# Reviewing a nanobody interface with the putative toxin RelG

A phenylalanine on an early strand of the target, a putative RelG toxin from Desulfobacteraceae, marks the site under review. Its ring offers a nonpolar surface, while the backbone beside it can pair with another chain. Nearby helices add further aromatic and basic side chains.

Target sequence, possibly one domain of the protein: MYRVSFTPVAAEMFHSLHPDIRKEIKAATKELYNNPWLGKHLEDCLASFYSLRVKRYRIIYKVDNEKRIVVVCAIGHRRDVYDVASELL

Starting nanobody (VHH): QVQLVESGGGLVQAGGSLKVSCAASGRTDSIEIMAWFRQAPGKEREFVSGISRGGSTEYADSVKGRFTISRDNTKNTVSLQMDSLKPEDTAVYYCAATDLIIAYFSDEDLFDYWGQGTQVTVSS

Co-folded model of the target and the binder:
Amino acid sequence: MYRVSFTPVAAEMFHSLHPDIRKEIKAATKELYNNPWLGKHLEDCLASFYSLRVKRYRIIYKVDNEKRIVVVCAIGHRRDVYDVASELL
Amino acid sequence: QVQLVESGGGLVQAGGSLKVSCAASGRTDSIEIMAWFRQAPGKEREFVSGISRGGSTEYADSVKGRFTISRDNTKNTVSLQMDSLKPEDTAVYYCAATDLIIAYFSDEDLFDYWGQGTQVTVSS
């Protein structure tokens, strides 16, 4: 089973969400404990990231298989998801 | 699954001290953050203090300098030493836990596992 970690940036994004979506994001991260590959594997320059959909939002994350940790790097609205991921490079 | 059981609540006079403890059982190796919340009659539940597996601590401003959180990872217990107690500290104290590795523990939405609570009453 994997652990789920938030980068400092992702933690601030999580805490800034409206309460209703914050609860849904939290529930989605629990699914990653059992299956880190539920999200869509991104392509090209973003290939180190996955994107998991939660309503209009996306969770951008990496999987560290050696440590068995999912690292949540950003949370963003679907219309901004690739800009958010690009800024993490 | 994780179960949390609080103990150590009771009646104490203002200015006194009390220690509450929380024991975790079940899949405790995944617990990253343990925290205390409290709820006074007619009020919303509020964050009191939290501690990570690595020992990082957070306190609500209202309890800083008076309360000390500690954690024993081998026994899977968290304790809250409450000194200089005031009547406004009267509440049911809840232990909470999450598997998330995340900064800023005060958001109760982080926590999936909750105890039944222990009553702390501070009389004048």

Numbering runs sequentially along each chain, with no antibody scheme. The structures and binding effects described here are all computed, and none is measured.

That phenylalanine is target F6. In the starting model, the binder's CDR3 loop pairs backbone to backbone with target V4 and F6, then reaches across to the helical residues F14, H15, R22, K26, K30 and Y33. From CDR1, binder E32 forms a salt bridge with target R3. Each round mutates the baseline, the best design so far, and is compared with it. Mutated positions lie in the binder's CDR3 unless stated otherwise.

## Round 1: L110Y

Binder L110 rests against target F14 and H15 and has a backbone-mediated hydrogen bond to K26. With tyrosine here, predicted affinity is much lower, and the baseline stays. The model cannot place the mutant reliably. A rigid ring with a polar tip may fit poorly where leucine lies.

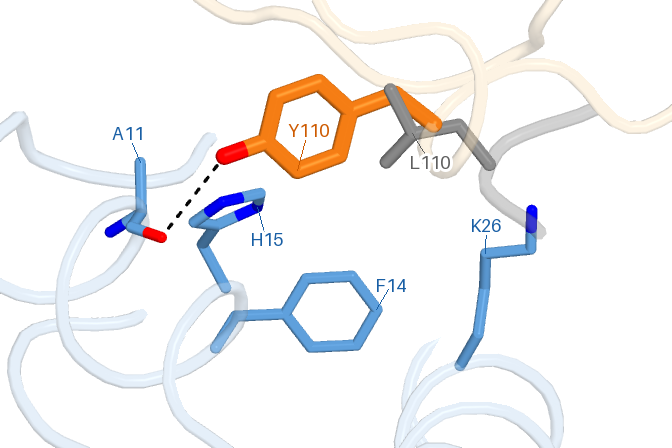
L110Y near target A11, F14, H15 and K26, with the old side chain gray, the new one orange and target residues blue. These views use one predicted model apiece and draw its polar contacts as dashes; the description keeps to bonds found in a majority of the models.

## Round 2: L100N and L110I

Binder L100 nestles against target V4, F6 and K26, while L110 contacts F14 and H15. The modelled interface deteriorates sharply, and both leucines are kept. No dependable pose emerges. Asparagine brings a polar amide to a nonpolar patch and isoleucine moves the branch toward the backbone, so either could be responsible.

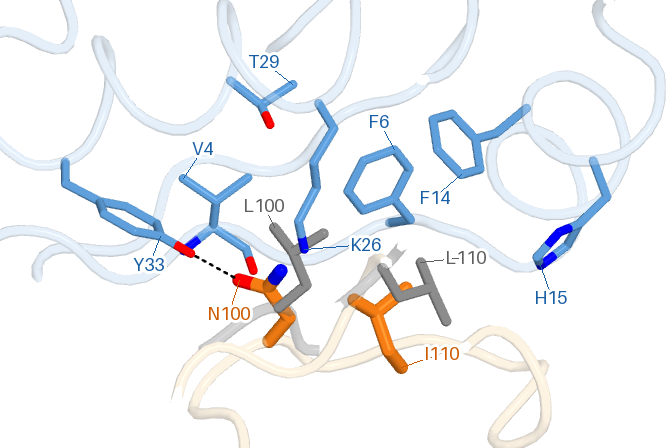
L100N and L110I, with target residues including V4, F6, F14 and H15.

## Round 3: D99F

Binder D99 lies against target Y33. Phenylalanine is predicted to be damaging and is not adopted. The ring meets target V4, T29 and K30, and binder S30 now touches Y33. However, target K26 loses its contacts with binder L100 and L110, and the salt bridge from binder D109 to target R22 breaks. The ring seems to win its contacts by disturbing the rest of the loop.

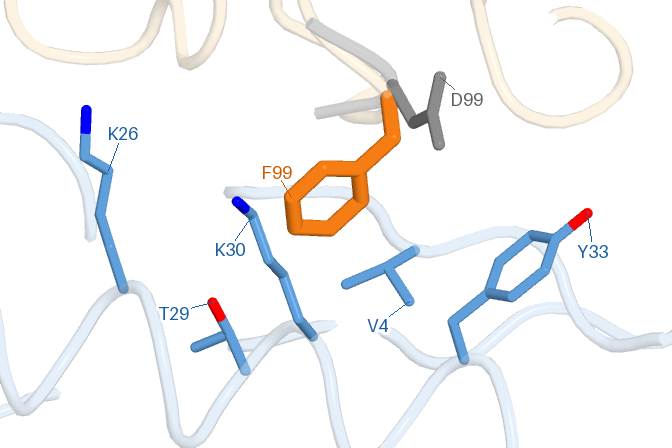
D99F beside target V4, K26, T29, K30 and Y33.

## Round 4: Y104F and F111Y

Binder Y104 leans on target H15 and shares a backbone-mediated hydrogen bond with it, whereas F111 only grazes target K26. The pair is predicted to be tolerated, with essentially no change, so the baseline stands. F104 shifts to target A11 and E12, Y111 finds no lasting partner, and binder L110 loses its hydrogen bond to K26. Neither hydroxyl appears decisive, though opposing effects could cancel.

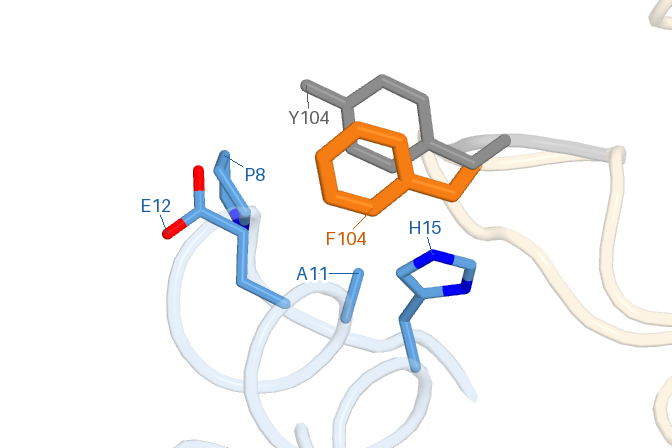
Y104F near target P8, A11, E12 and H15.

## Round 5: F111W

Binder F111 makes only glancing contact with target K26. Tryptophan leaves predicted affinity far lower and is dropped. W111 gains a backbone-mediated hydrogen bond to K26, while binder L100 loses contact with that lysine. These modest changes do not explain so large a decline, although the double ring may crowd the loop.

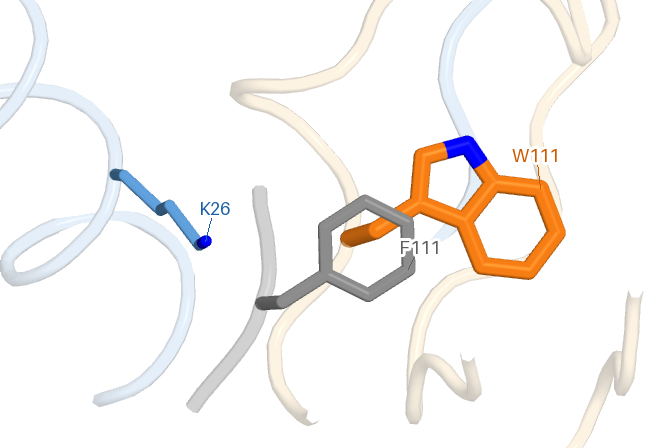
F111W next to target K26.

## Round 6: L110M and D112E

Binder L110 sits on target F14 and H15, and D112 forms salt bridges with target K26 and K30. Together the mutations are predicted to be severely damaging, and neither is retained. The binder's placement becomes uncertain. Both keep the original chemical character while lengthening the side chain, which suggests that geometry matters at one position or both.

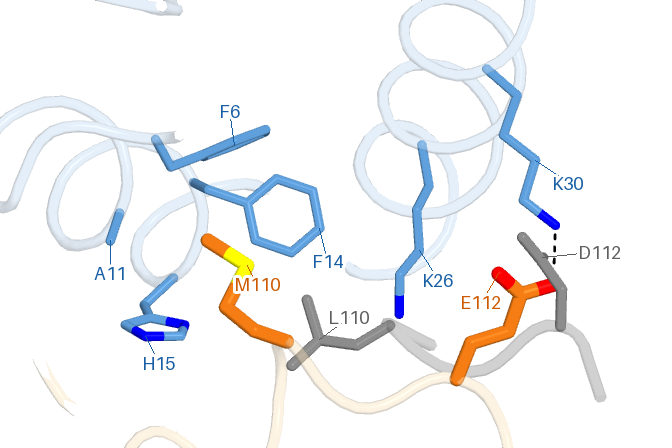
L110M and D112E, with target F6, A11, F14, H15, K26 and K30.

## Round 7: A103E

Binder A103 has a backbone-mediated hydrogen bond to target H15. With glutamate, predicted affinity is higher, and A103E joins the baseline. E103 settles against target P8, as does binder Y104. Binder D99 gains a salt bridge with target K30, while D109 gives up its bridge to R22 and meets F14. E103 forms no salt bridge itself, so the benefit may come from its longer side chain and a reseated loop.

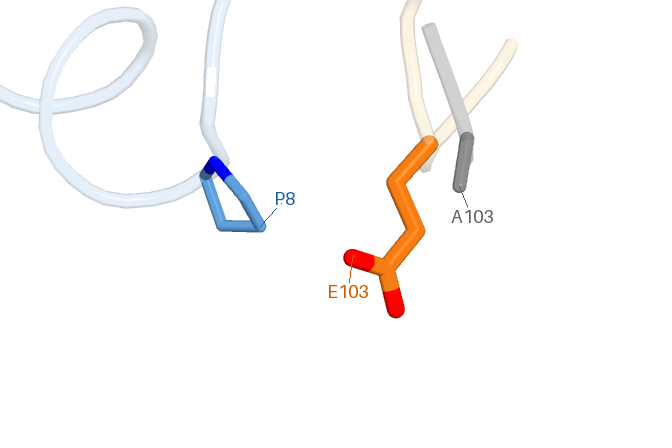
A103E beside target P8, with the old binder laid onto the new pose.

## Round 8: I102M

In the current baseline, binder I102 just brushes target F6. The modelled interface deteriorates with methionine, so isoleucine remains. M102 comes no closer to engaging F6. Binder D109 regains target R22, and new hydrogen bonds reach K26, but D99 loses target K30, I101 loses a hydrogen bond to S5, and D109 loses one to H15. The flexible side chain apparently shifts the loop without improving the local fit.

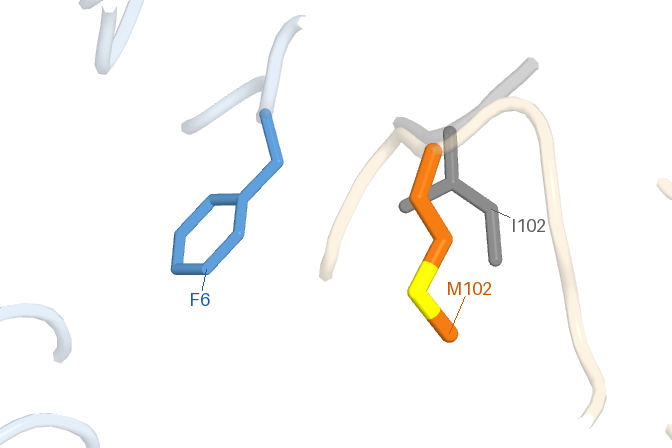
I102M next to target F6.

## Round 9: L110F

Binder L110 now covers target F6, A11 and F14 and keeps its hydrogen bond to K26. Predicted affinity is lower with phenylalanine, which is set aside. The ring reaches the same three nonpolar residues, but the K26 hydrogen bond passes to binder D109. Binder I101 loses its bond to target S5, Y104 leaves P8, and D109 leaves F14. As with tyrosine, a ring may be too bulky to fit without displacing its neighbours.

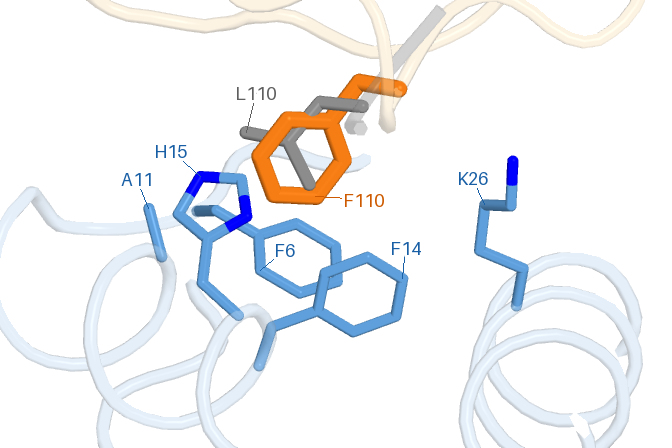
L110F among target F6, A11, F14, H15 and K26.

## Round 10: I101L and E103Y

Binder I101 pairs its backbone with target V4 and F6, contacts R3 and S5, and hydrogen-bonds to S5. Binder E103 rests on target P8. Predicted affinity is far lower for the double mutant, and the baseline holds. No trustworthy arrangement is found. Losing isoleucine's preference for strand geometry could loosen the pairing, but the tyrosine could equally be at fault.

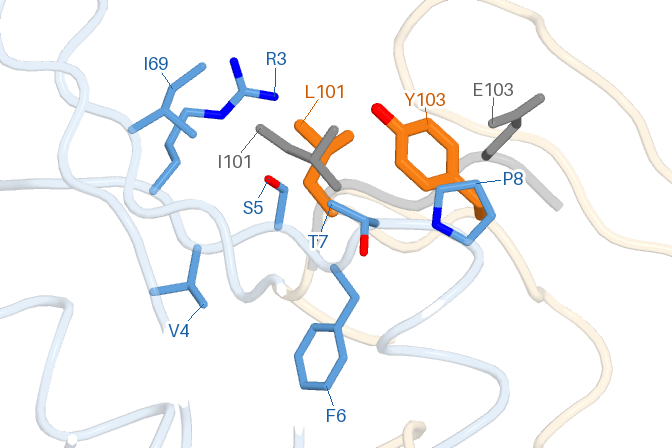
I101L and E103Y, with target R3 through P8 and I69.

## Round 11: D109L

Binder D109 touches target F14 and hydrogen-bonds to H15, with no salt bridge to R22 in this baseline. Leucine is predicted to be advantageous and is carried forward. L109 lies against H15, although binder I101 loses its hydrogen bond to target S5. A plausible reason is that an acid without a charged partner is costly to shield from water, whereas leucine can simply cover the histidine ring.

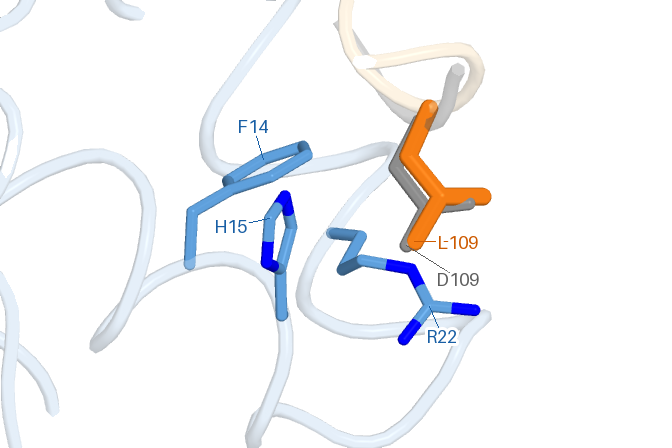
D109L near target F14, H15 and R22.

## Round 12: D112L

Binder D112 forms a salt bridge with target K26. The same aspartate-to-leucine exchange is predicted to be highly damaging here, and D112 stays. The model yields no credible docking position. Unlike D109 in the previous round, this acid has a charged partner, and removing that pairing probably costs the loop an anchor.

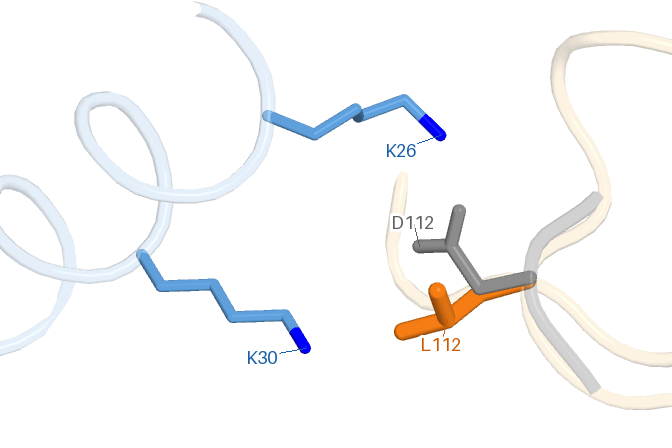
D112L near target K26 and K30, with the variant laid onto the earlier design's pose.

## Round 13: L100V

Binder L100 fits against target V4 and F6. On shortening it to valine, the modelled interface deteriorates greatly, so leucine is kept. V100 contacts F6 and K26 but misses V4. Binder I102 and E103 pick up contacts, yet D99 loses a hydrogen bond to target Y33, D107 loses one to H15, and Y104 leaves P8. Valine may be unable to span the patch without moving the loop.

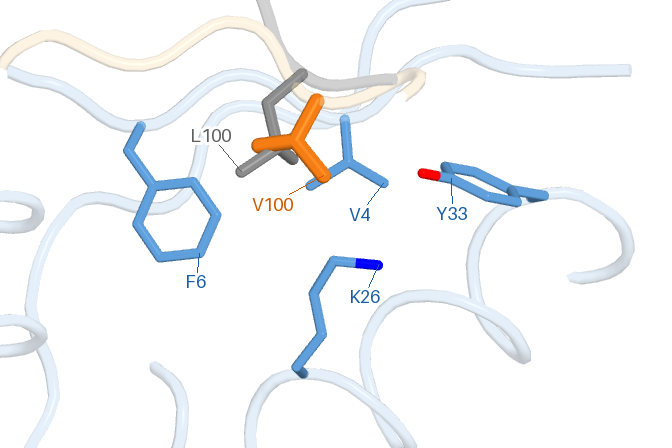
L100V with target V4, F6, K26 and Y33.

## Round 14: L100M

Methionine now replaces binder L100 at its contact with target V4 and F6. Predicted affinity is again much lower, and the baseline is unchanged. Like valine, M100 meets F6 and K26 in place of V4, and the binder loses its Y33 hydrogen bond and contacts at P8 and H15. Since shorter and longer side chains behave alike, leucine's shape seems more important than hydrophobicity alone.

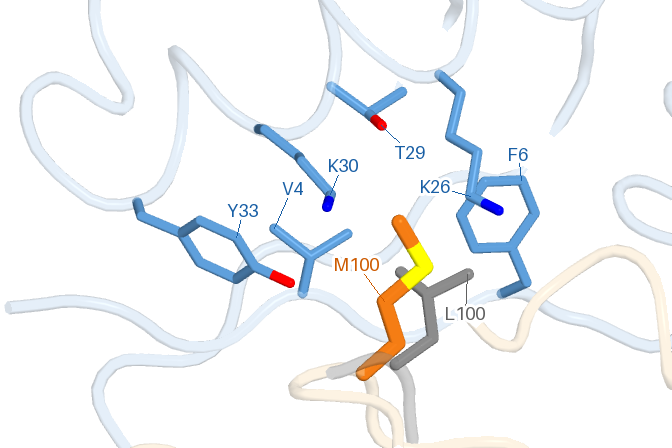
L100M with target V4, F6, K26, T29, K30 and Y33.

## Round 15: E32Y and D99E

Binder E32, in CDR1, forms a salt bridge with target R3. Binder D99 contacts target Y33 and has a backbone-mediated hydrogen bond to it. The modelled interface deteriorates steeply, and the pair is discarded. Y32 scarcely reaches R3, and E99 touches Y33 without the hydrogen bond. Binder I101 recovers its bond to target S5, but Y104 leaves P8. The lost charge pair is a likely cause, though neither mutation is tested alone.

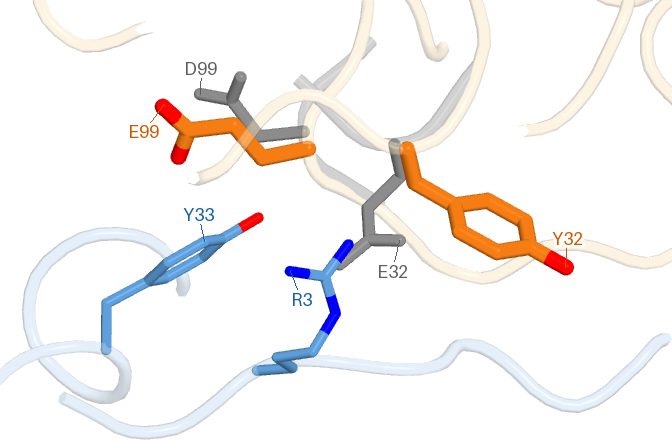
D99E and E32Y beside target R3 and Y33.

## Round 16: D99E and I102L

Binder D99 contacts and hydrogen-bonds to target Y33, while I102 only skims target F6. The modelled interface improves, and both mutations enter the baseline. E99 preserves both interactions with Y33, and L102 makes firm contact with F6. Binder I101 regains its S5 hydrogen bond and reaches target I69, while L109 extends to R22.

Leucine may seat this stretch better than isoleucine or methionine, but the credit belongs to the pair. Glutamate can evidently be accommodated at binder position 99, which adds suspicion to E32Y in round 15.

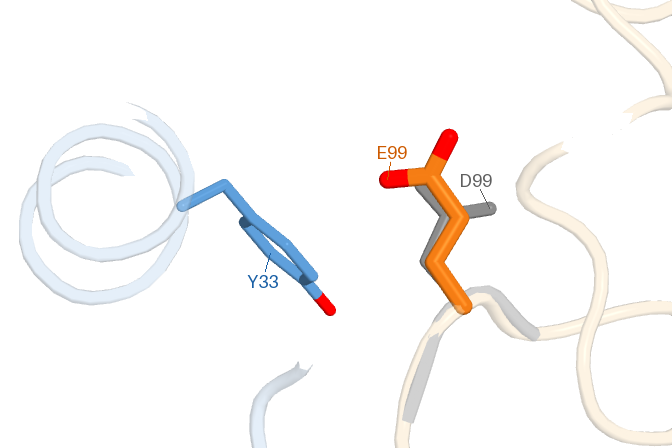
D99E next to target Y33.

## Round 17: E32D and L109D

Binder E32 in CDR1 pairs with target R3. Binder L109 lies along target H15 and R22, with a backbone-mediated hydrogen bond to K26. The two aspartates are predicted to be strongly damaging and are not kept. D32 still bridges to R3, and D109 bridges to R22 while keeping the K26 bond, but binder E99 loses its hydrogen bond to target Y33. The extra salt bridge evidently does not compensate. Lost nonpolar contact at 109 would agree with round 11, though the shorter acid at 32 may contribute.

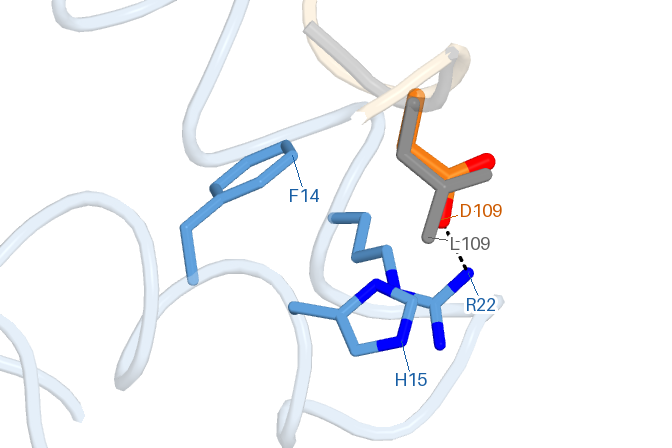
L109D near target F14, H15 and R22.

## Round 18: E32V and D112F

Binder E32 in CDR1 bridges to target R3, and D112 lies against target K26 while bridging to both K26 and K30. With nonpolar residues at both positions, predicted affinity is far lower, and the baseline is retained. The pose cannot be assigned with confidence. Removing the partners of three basic residues is the likely problem, consistent with round 12, but the two effects cannot be separated.

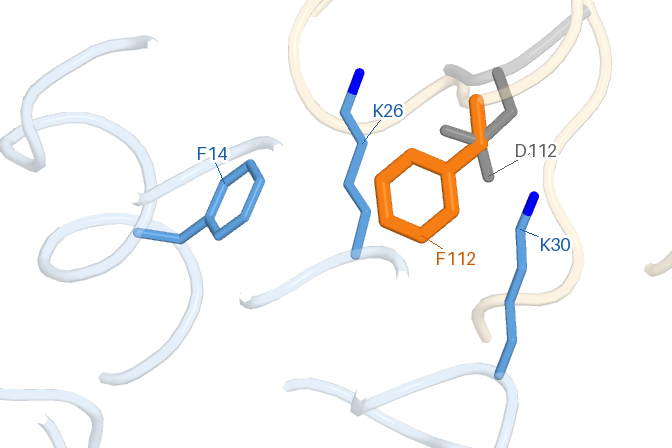
D112F beside target F14, K26 and K30.

## Round 19: L100I

Binder L100 again starts against target V4 and F6. Its isomer isoleucine is predicted to be damaging, and leucine stays. I100 contacts S5 and F6, leaving V4. Binder E99 no longer rests on target Y33, and I101 loses both its S5 hydrogen bond and its I69 contact. Moving a single branch seems enough to unsettle the neighbouring residues.

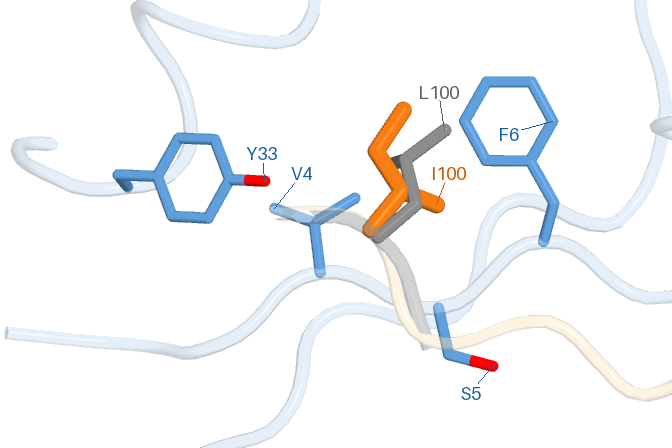
L100I with target V4, S5, F6 and Y33.

## The resulting design

The best design overall comes from round 16 and carries D99E, I102L, A103E and D109L. Its predicted affinity is much higher than that of the start, and its interface is modelled with confidence.

Final sequence: QVQLVESGGGLVQAGGSLKVSCAASGRTDSIEIMAWFRQAPGKEREFVSGISRGGSTEYADSVKGRFTISRDNTKNTVSLQMDSLKPEDTAVYYCAATELILEYFSDELLFDYWGQGTQVTVSS

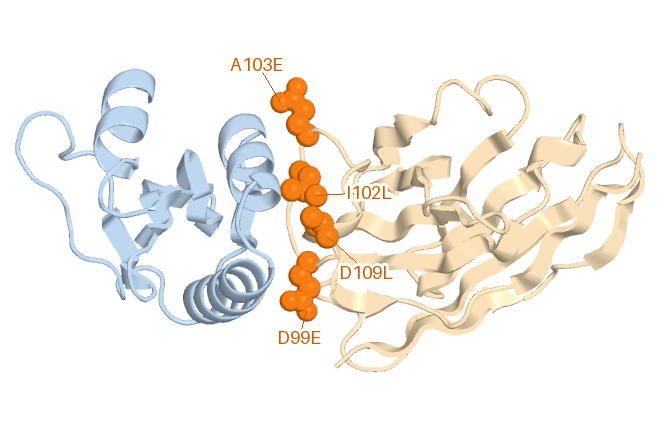
The whole final complex, with the target pale blue, the binder pale orange and side chains that differ from the start as orange spheres.

## What the target asks of a binder

The predictions favor a CDR3 that pairs with the target's strand and fits its nonpolar surface closely. Binder I101 supplies the backbone pairing with target V4 and F6. Leucines suit binder position 100, against target V4 and F6, and position 110, against F6, A11 and F14. Every design replacing either fares worse, though some carry a second mutation. Leucine is also favored at 109, over target H15 and R22, and at 102, against F6, where it is tested only alongside D99E.

Around this core, the models favor binder E32 opposite target R3 and D112 opposite K26 and K30. The evidence for E32 comes only from paired mutations. Glutamate suits position 103 by target P8 and is accommodated at 99 by Y33. Binder Y104 on P8 and D107 on H15 complete the interface, although phenylalanine at 104 is tolerated together with F111Y. Binder R53 in CDR2 sits near the like-charged target R3, a possible liability that remains untested.

The predictions argue against aromatic rings at binder positions 99 and 110, tryptophan at 111, methionine at 102, and loss of the acid at 112. They also discourage treating similar hydrophobic residues as interchangeable, especially at 100, or accepting a new contact that displaces the rest of the loop.